Student: The target is the RimK-like ATPgrasp N-terminal domain-containing protein from Methanomicrobiales archaeon HGW-Methanomicrobiales-3: MSEQYGYKTEPYYTILSHELKGEEVSPDSRSVLDASVVPLCLLRASRAGIPVADCVIAQECIRFPAILYGLNYFSCTSGYTVVRDPAAAKDLIRHITNSGKYPYCYQPLSADDDVIEVTVIFGRAGSSDDAVRDCAPRLYAEFRIPLMTLILIRNKDGVRLSAIAPARYPALPPAERSLLRSYLSGQVFL

The starting design is a 64-residue minibinder: GPKIWVFPYGEDEEERFNTPLIAFAPEVSREEIDRIADEYDRVYGFDVVEFVEDGITFVRLKRR

Here is the predicted structure of the unmutated complex.
């Protein structure tokens, strides 16, 4: 799998370069870092009162099914994997831990849990799901990341945050690219 | 609010999230954009490609 990352990357260090010079840049490097490391992301969101997934930092996944995330610098949340048994998990865990050199985390799923991805632009989600529409602005207010993908665990009781993933500008559908540009220009309220 | 926005870009599947895309707020002058773009090129060693969409100036950065 090619590198998929949220920090220690050219965009992250570009942000840091501007911050080191005292320049006002968005997103800020701390929020990018927190969003990129799943346990930090969930801890920060939880402290802000946002429902989050159960998350276990581990060497072994003992509960299935579960979502697995790596915790090293080359791990990225955008390619999350749901594993259903120990055999399916073994090779993935070896990969995301660099053969055990780094920990990983897992998030157990219940039978009625659904894992969804939602693009959020300046806190605005295009979802018709009320729980998603309530959650997205709160996550934007907390992290101030203008363009992100939310990975959410959904069931009949609502949504819980699993992770925040980066989203690429050129991969956005034209309507979402146009919306983003409207926010950047200050014209979104017209 | 911020005058400089940084997004992941990536020109192809292999560069996903590797290259930065910079957007400048409308109040940022041409002179300021040129200074920052020159710094990206001369100090940080990026190839700098500028484009404009809907009046927003973007700069794509690629490591040389």
């Amino acid at each position: 799998m090619s590198e998929q990352y949220g920090y220690k990357t050219e965009p992250y260090y570009t942000i840091l370069s501007h911050e080191l010079k005292g320049e006002e840049v968005s997103p800020d490097s701390r929020s990018v870092l927190d969003a990129s490391v799943v346990p930090l992301c969930l801890l920060r969101a939880s402290r802000a009162g946002i429902p989050v997934a159960d998350c276990v930092i581990a060497q072994e996944c003992i509960r299935f099914p579960a979502i697995l995330y790596g915790l090293n610098y080359f791990s990225c949340t955008s390619g999350y994997t749901v594993v259903r048994d120990p055999a399916a998990a073994k090779d993935l865990i070896r990969h995301i831990t660099n053969s055990g050199k780094y920990p990983y985390c897992y998030q157990p799923l219940s039978a009625d849990d659904d894992v969804i991805e939602v693009t959020v632009i300046f806190g605005r989600a295009g979802s018709s799901d009320d729980a998603v529409r309530d959650c997205a602005p709160r996550l934007y207010a907390e992290f101030r990341i203008p363009l992100m993908t939310l990975i959410l665990i959904r069931n009949k009781d609502g949504v819980r945050l699993s992770a925040i993933a980066p989203a690429r500008y050129p991969a956005l559908p034209p309507a979402e690219r146009s919306l983003l540009r409207s926010y950047l220009s200050g014209q979104v309220f017209l | 609010g911020p005058k400089i926005w940084v997004f992941p870009y990536g020109e192809d599947e292999e560069e996903r999230f590797n290259t930065p895309l910079i957007a400048f707020a409308p109040e940022v002058s041409r002179e300021e954009i040129d200074r920052i773009a020159d710094e990206y090129d001369r100090v940080y060693g990026f190839d700098v490609v500028e484009f404009v969409e809907d009046g927003i100036t973007f700069v794509r950065l690629k490591r040389r």

Where do they meet?

Tutor: The binder's first strand makes backbone hydrogen bonds with target S26 and Y169 and rests against hydrophobic F122, P146, L147, L180 and L184. Its helix faces target H18, K21 and E23, and a loop passes target R168. All structures and changes in binding here are predicted, not measured.

Student: Round one is F7Y with E39L. Strand residue F7 touches target P146, L147, L180 and L184; helix residue E39 forms a salt bridge with target K21. Tighter or looser?

Tutor: Looser, by prediction. Y7 keeps only L147 and L180, and L39 loses the bridge. A hydroxyl in a hydrophobic patch or the missing charge pair could be responsible.

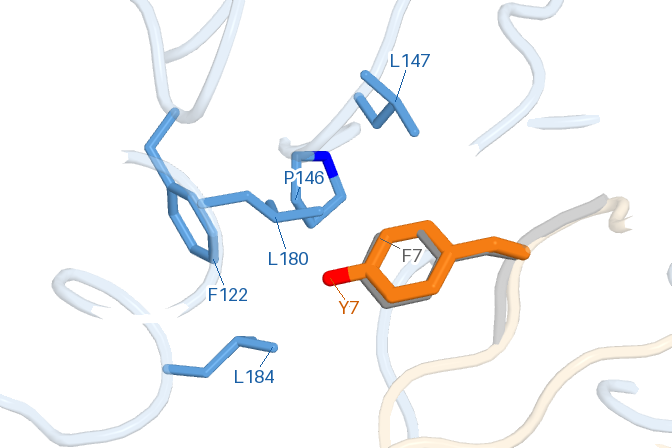
F7Y near target P146, L147, L180 and L184, with the old side chain gray, the new orange and target residues blue. Dashes in these pictures mark polar contacts in a single prediction; the description keeps to bonds found in a majority of the models.

Student: On the third strand, E53 hydrogen-bonds to target Y169 and pairs with R177 and R181; neighboring binder D54 also pairs with R181. Is binding gained or reduced with E53D and D54L?

Tutor: Predicted binding is greatly reduced. The variant cannot be placed reliably, so its contacts are unknown. Shortening one acid and removing the other may disrupt the arginine pairing.

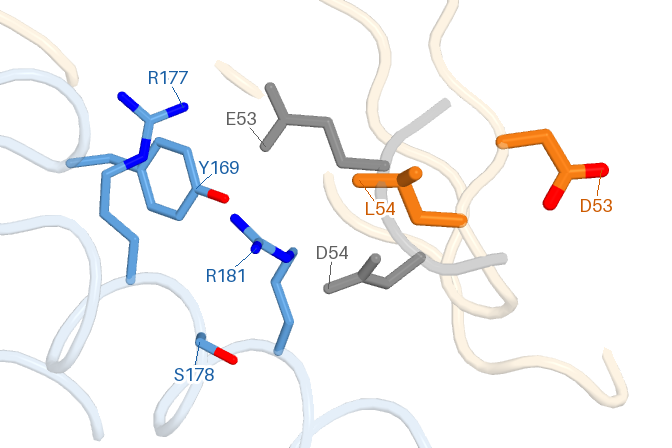
E53D and D54L, overlaid on the earlier pose, near target Y169, R177 and R181.

Student: Loop residue R16 lies against target R168. Is R16I likely to gain or lose affinity?

Tutor: It is predicted to gain, and becomes the best design so far. I16 still touches R168, probably without the repulsion between two positive charges.

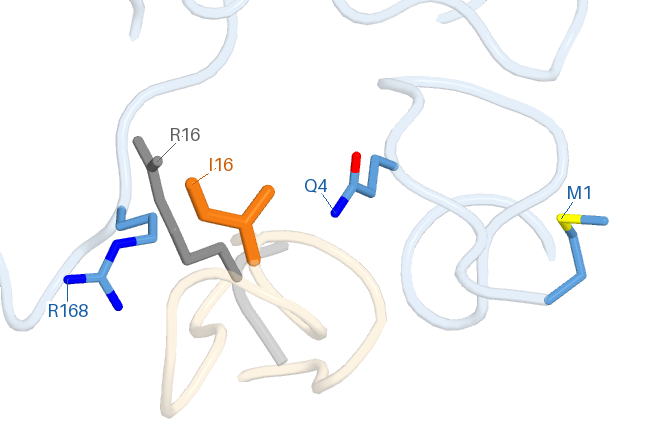
R16I near target Q4 and R168.

Student: How would you classify W5Y with I16D? Strand residue W5 touches target S26, F122, P146 and L184, and I16 touches target R168.

Tutor: Neutral in the prediction, so neither is kept. Y5 retains those partners, while D16 has no stable contact. Losing arginine may matter more than gaining isoleucine, though the two mutations could offset each other.

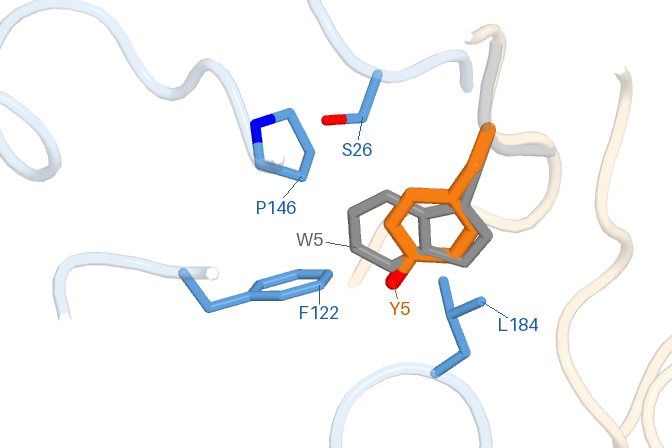
W5Y near target S26, F122, P146 and L184.

Student: Helix residue Y44 grazes target S17 and K21. Does Y44Q bind more tightly or loosely?

Tutor: Neither; computed affinity is about the same, and Y44 stays. Q44 hydrogen-bonds to S17, perhaps merely replacing a bond to water.

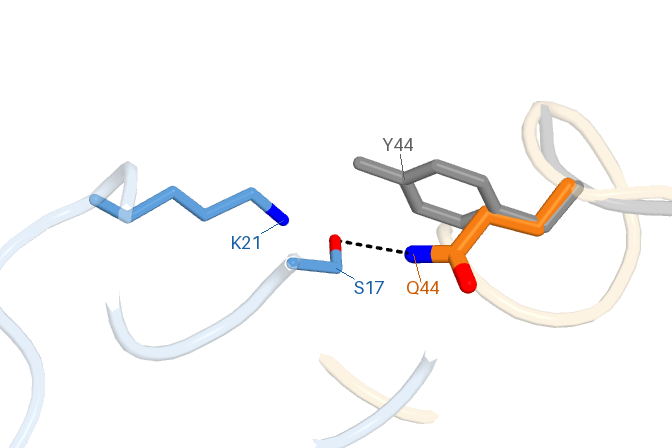
Y44Q near target S17 and K21.

Student: Back at W5, against target F122 and its neighbors, does W5V raise or reduce binding?

Tutor: It reduces predicted binding. V5 reaches target F189 but loses F122, and contacts shift elsewhere. Given tyrosine's result, this position seems to prefer an aromatic ring.

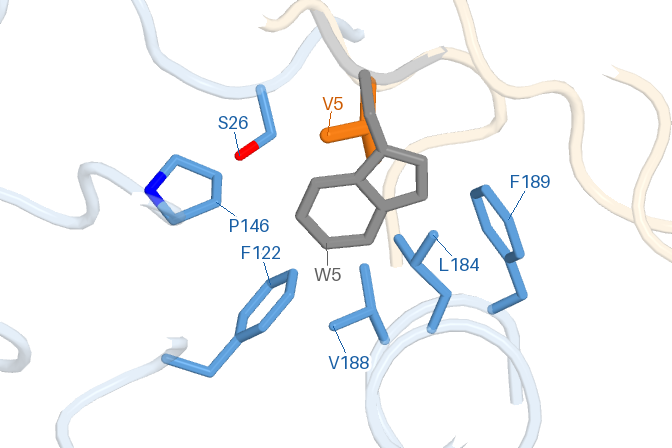
W5V near target F122, P146, L184 and F189.

Student: Loop residue Y9 rests on target Y169 and P170. Should Y9I gain or lose affinity?

Tutor: It is expected to lose. I9 touches target R168 and P170 but not Y169, suggesting that a branched chain replaces the ring poorly.

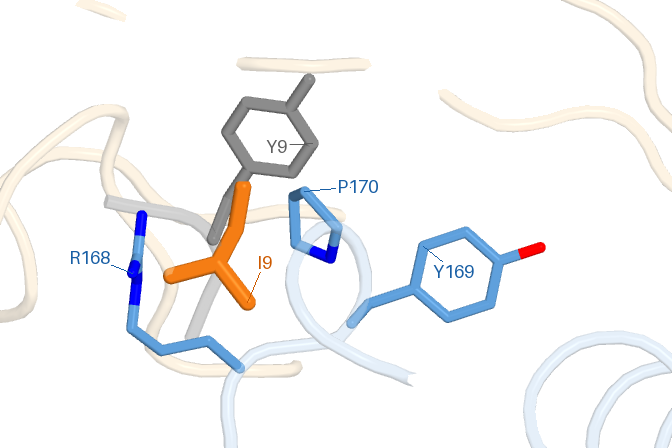
Y9I near target R168, Y169 and P170.

Student: I4 touches target H18 and V25, with backbone bonds to E24 and S26. L61, on the last strand, grazes target T14. Is I4W with L61A enhancing, reducing or neutral?

Tutor: Affinity-reducing, as modelled. W4 trades H18 for target E23 and loses the E24 bond; A61 makes no lasting contact. Tryptophan may be too bulky for the strand pairing, but L61A could contribute.

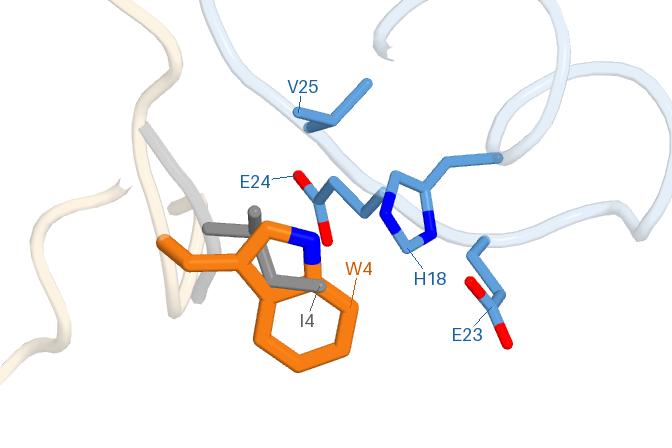
I4W near target H18, E23, E24 and V25.

Student: In the helix, R35 pairs with target E23, and I36 brushes target H18. Tighter or looser with R35I and I36Q?

Tutor: Predicted to be looser. Q36 settles against H18, but the salt bridge and backbone bonds to target E24 disappear, plausibly outweighing that gain.

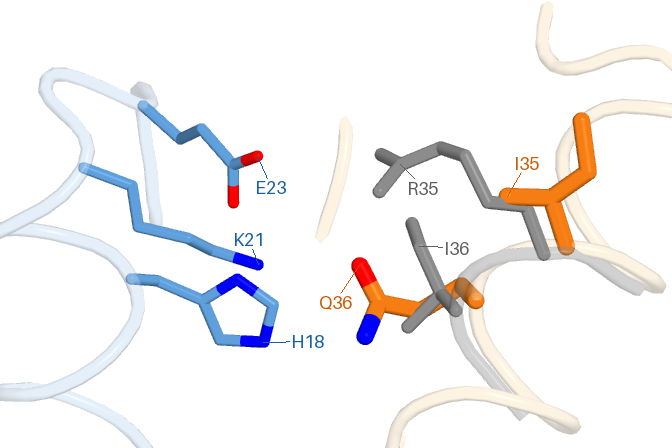
R35I and I36Q near target H18, K21 and E23.

Student: Loop residue E11 skims target R168, and L21, on the second strand, touches target Y169. Is binding gained or reduced with E11F and L21I?

Tutor: Reduced, by prediction. F11 reaches target Y7 and I21 keeps Y169, but binder G10 and I16 let go of R168. The loop may be pulled out of place.

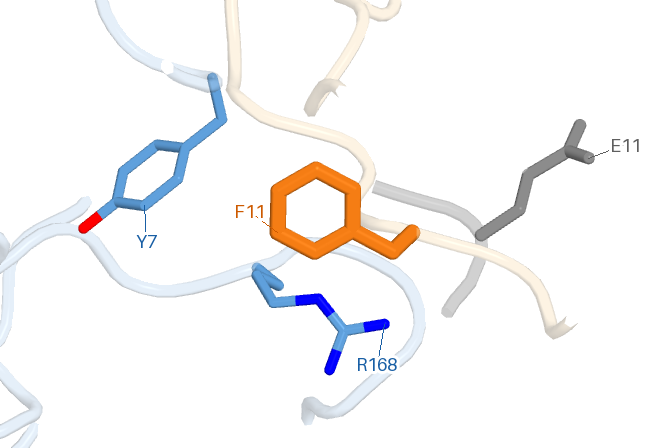
E11F near target Y7 and R168.

Student: Strand residue P20 sits on target E10 and P11, and loop residue P26 on target S185. Would P20Y with P26Q gain or lose affinity?

Tutor: A loss is expected. Y20 adds hydrogen bonds to target T9 and T14, but Q26 scarcely reaches S185 and the first strand sheds contacts. The larger ring may unsettle the fit, though neither mutation is tried alone.

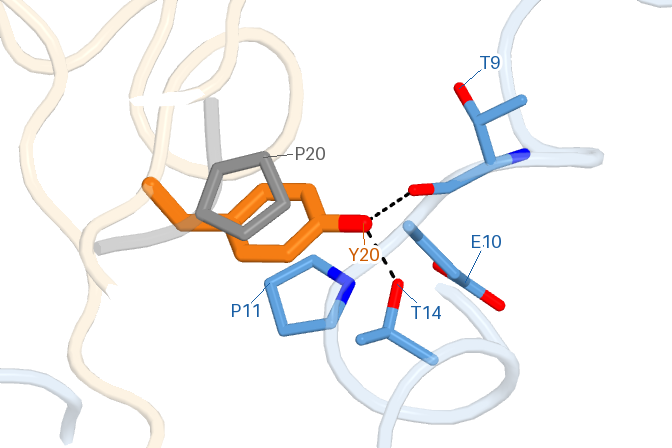
P20Y near target T9, E10, P11 and T14.

Student: How does Y9Q classify, replacing the ring on target Y169 and P170?

Tutor: It reduces computed affinity. Q9 touches only target R168. Both a hydrophobic and a polar replacement fall short, which points to the ring's shape.

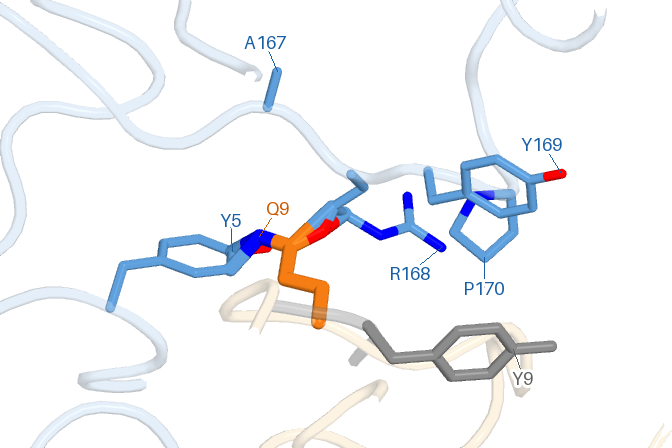
Y9Q near target R168, Y169 and P170.

Student: I56, on the last strand, contacts target L184 and S185. Is I56L tighter or looser?

Tutor: Neither; modelled affinity roughly holds, and I56 stays. L56 keeps both partners and adds target R181, so either hydrophobic shape seems to fit.

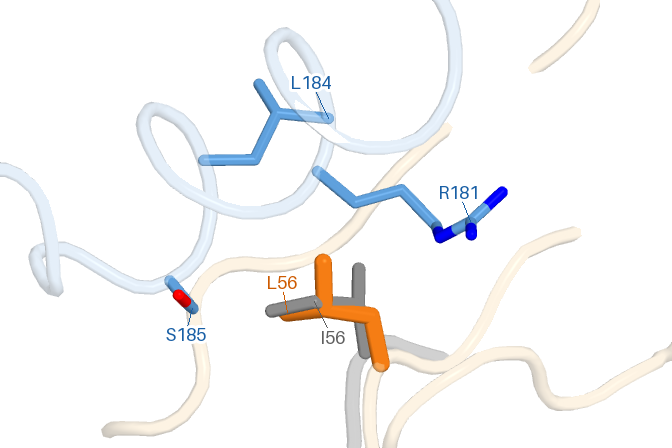
I56L near target R181, L184 and S185.

Student: On the first strand, I4 touches target H18 and V25, while P8 only skims target P11 and P166 through Y169. Do I4L and P8N increase or reduce binding?

Tutor: Predicted binding increases, and both join R16I in the best design so far. L4 keeps H18 and its backbone bonds, though not V25. N8 touches P11 and makes a backbone bond with Y169, while binder K3 gains a salt bridge to target E23. Replacing proline may free the backbone to pair better, but the credit cannot be divided.

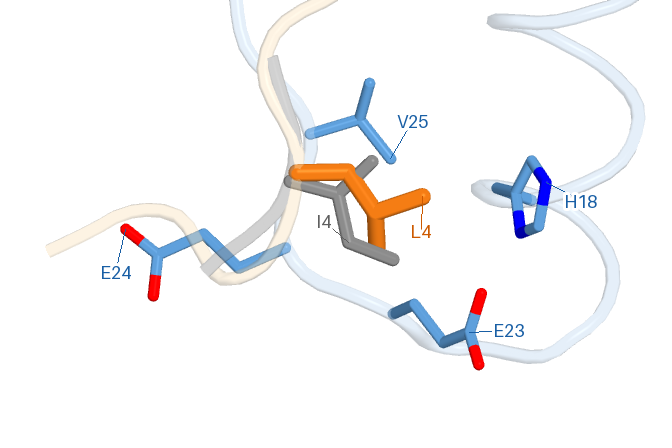
I4L near target H18, E23, E24 and V25.

Student: In the loop, D12 grazes target R168. F17 now touches target T9, C76 and P166, with a backbone bond to E10. Is D12T with F17N likely to gain or lose affinity?

Tutor: A gain is predicted, and both are carried forward. T12 still only grazes R168, N17 keeps just T9 and the E10 bond, and binder Y9 loses target Y169. The contacts do not explain this improvement.

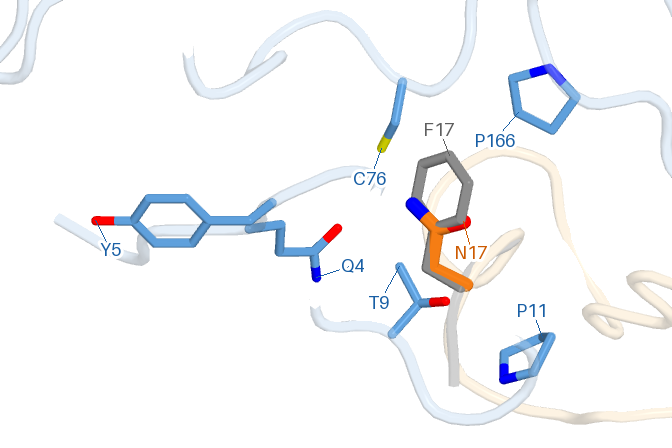
F17N near target T9, C76 and P166.

Student: Loop residue N18 lightly touches target E10. How would you classify N18H?

Tutor: Neutral, as computed, so it is not kept. The histidine only brushes target Q4 and E10, probably too lightly to matter.

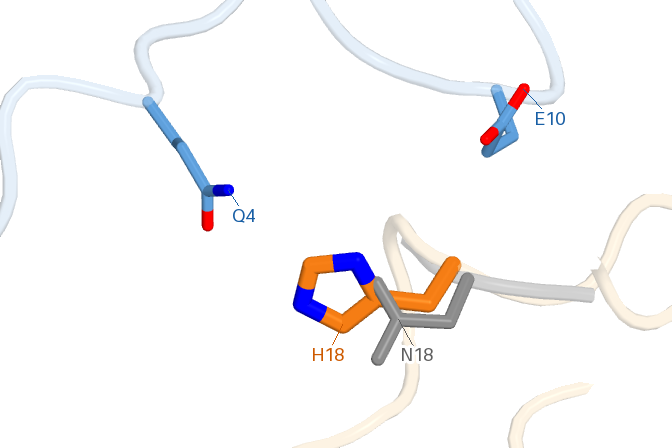
N18H near target Q4 and E10.

Student: And N18R, at that same light contact with target E10: tighter or looser?

Tutor: Neither; predicted affinity is about level, and N18 stays. Despite its opposite charge, arginine hardly engages E10, suggesting a peripheral position.

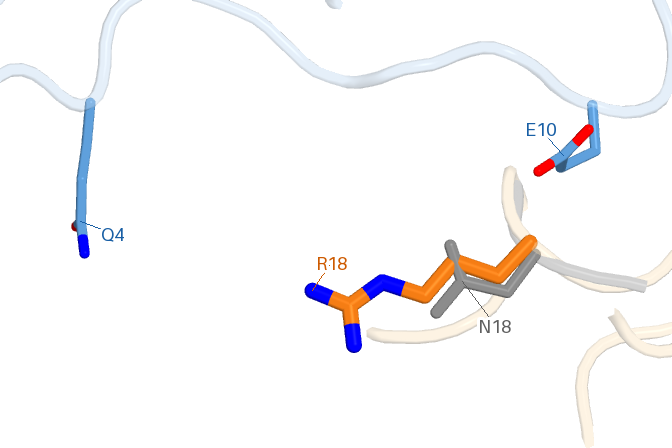
N18R near target Q4 and E10.

Student: Which design comes out best overall?

Tutor: The one carrying I4L, P8N, D12T, R16I and F17N. It has a confidently modelled interface and is predicted to bind far better than the start: GPKLWVFNYGETEEEINNTPLIAFAPEVSREEIDRIADEYDRVYGFDVVEFVEDGITFVRLKRR

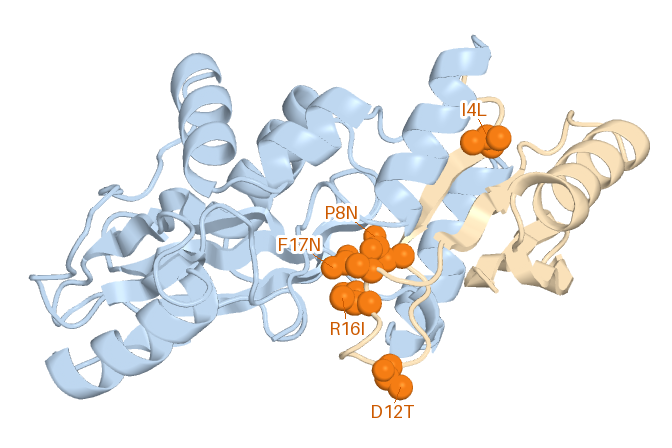
The final complex, with the target pale blue, the binder pale orange and the mutated side chains as orange spheres.

Student: So what does this target want from a binder?

Tutor: The predictions favor a first strand whose backbone pairs with target E24, S26 and Y169. Along it they favor a medium aliphatic side chain at 4, an aromatic at 5 and phenylalanine at 7, followed by tyrosine at 9. Asparagines at 8 and 17 and threonine at 12 belong to the favored design, though each arrives with another mutation.

They also favor complementary charges: binder E53 and D54 by target R181, binder E39 by target K21, and no positive charge at binder 16 beside target R168. The evidence for those acids comes from paired mutations, with the largest predicted loss at 53 and 54. Binder positions 18, 44 and 56 tolerate the substitutions tried. The predictions discourage trading salt bridges for hydrophobic residues, or adding bulky rings at 4, 11 or 20, where new contacts come with the loss of existing ones.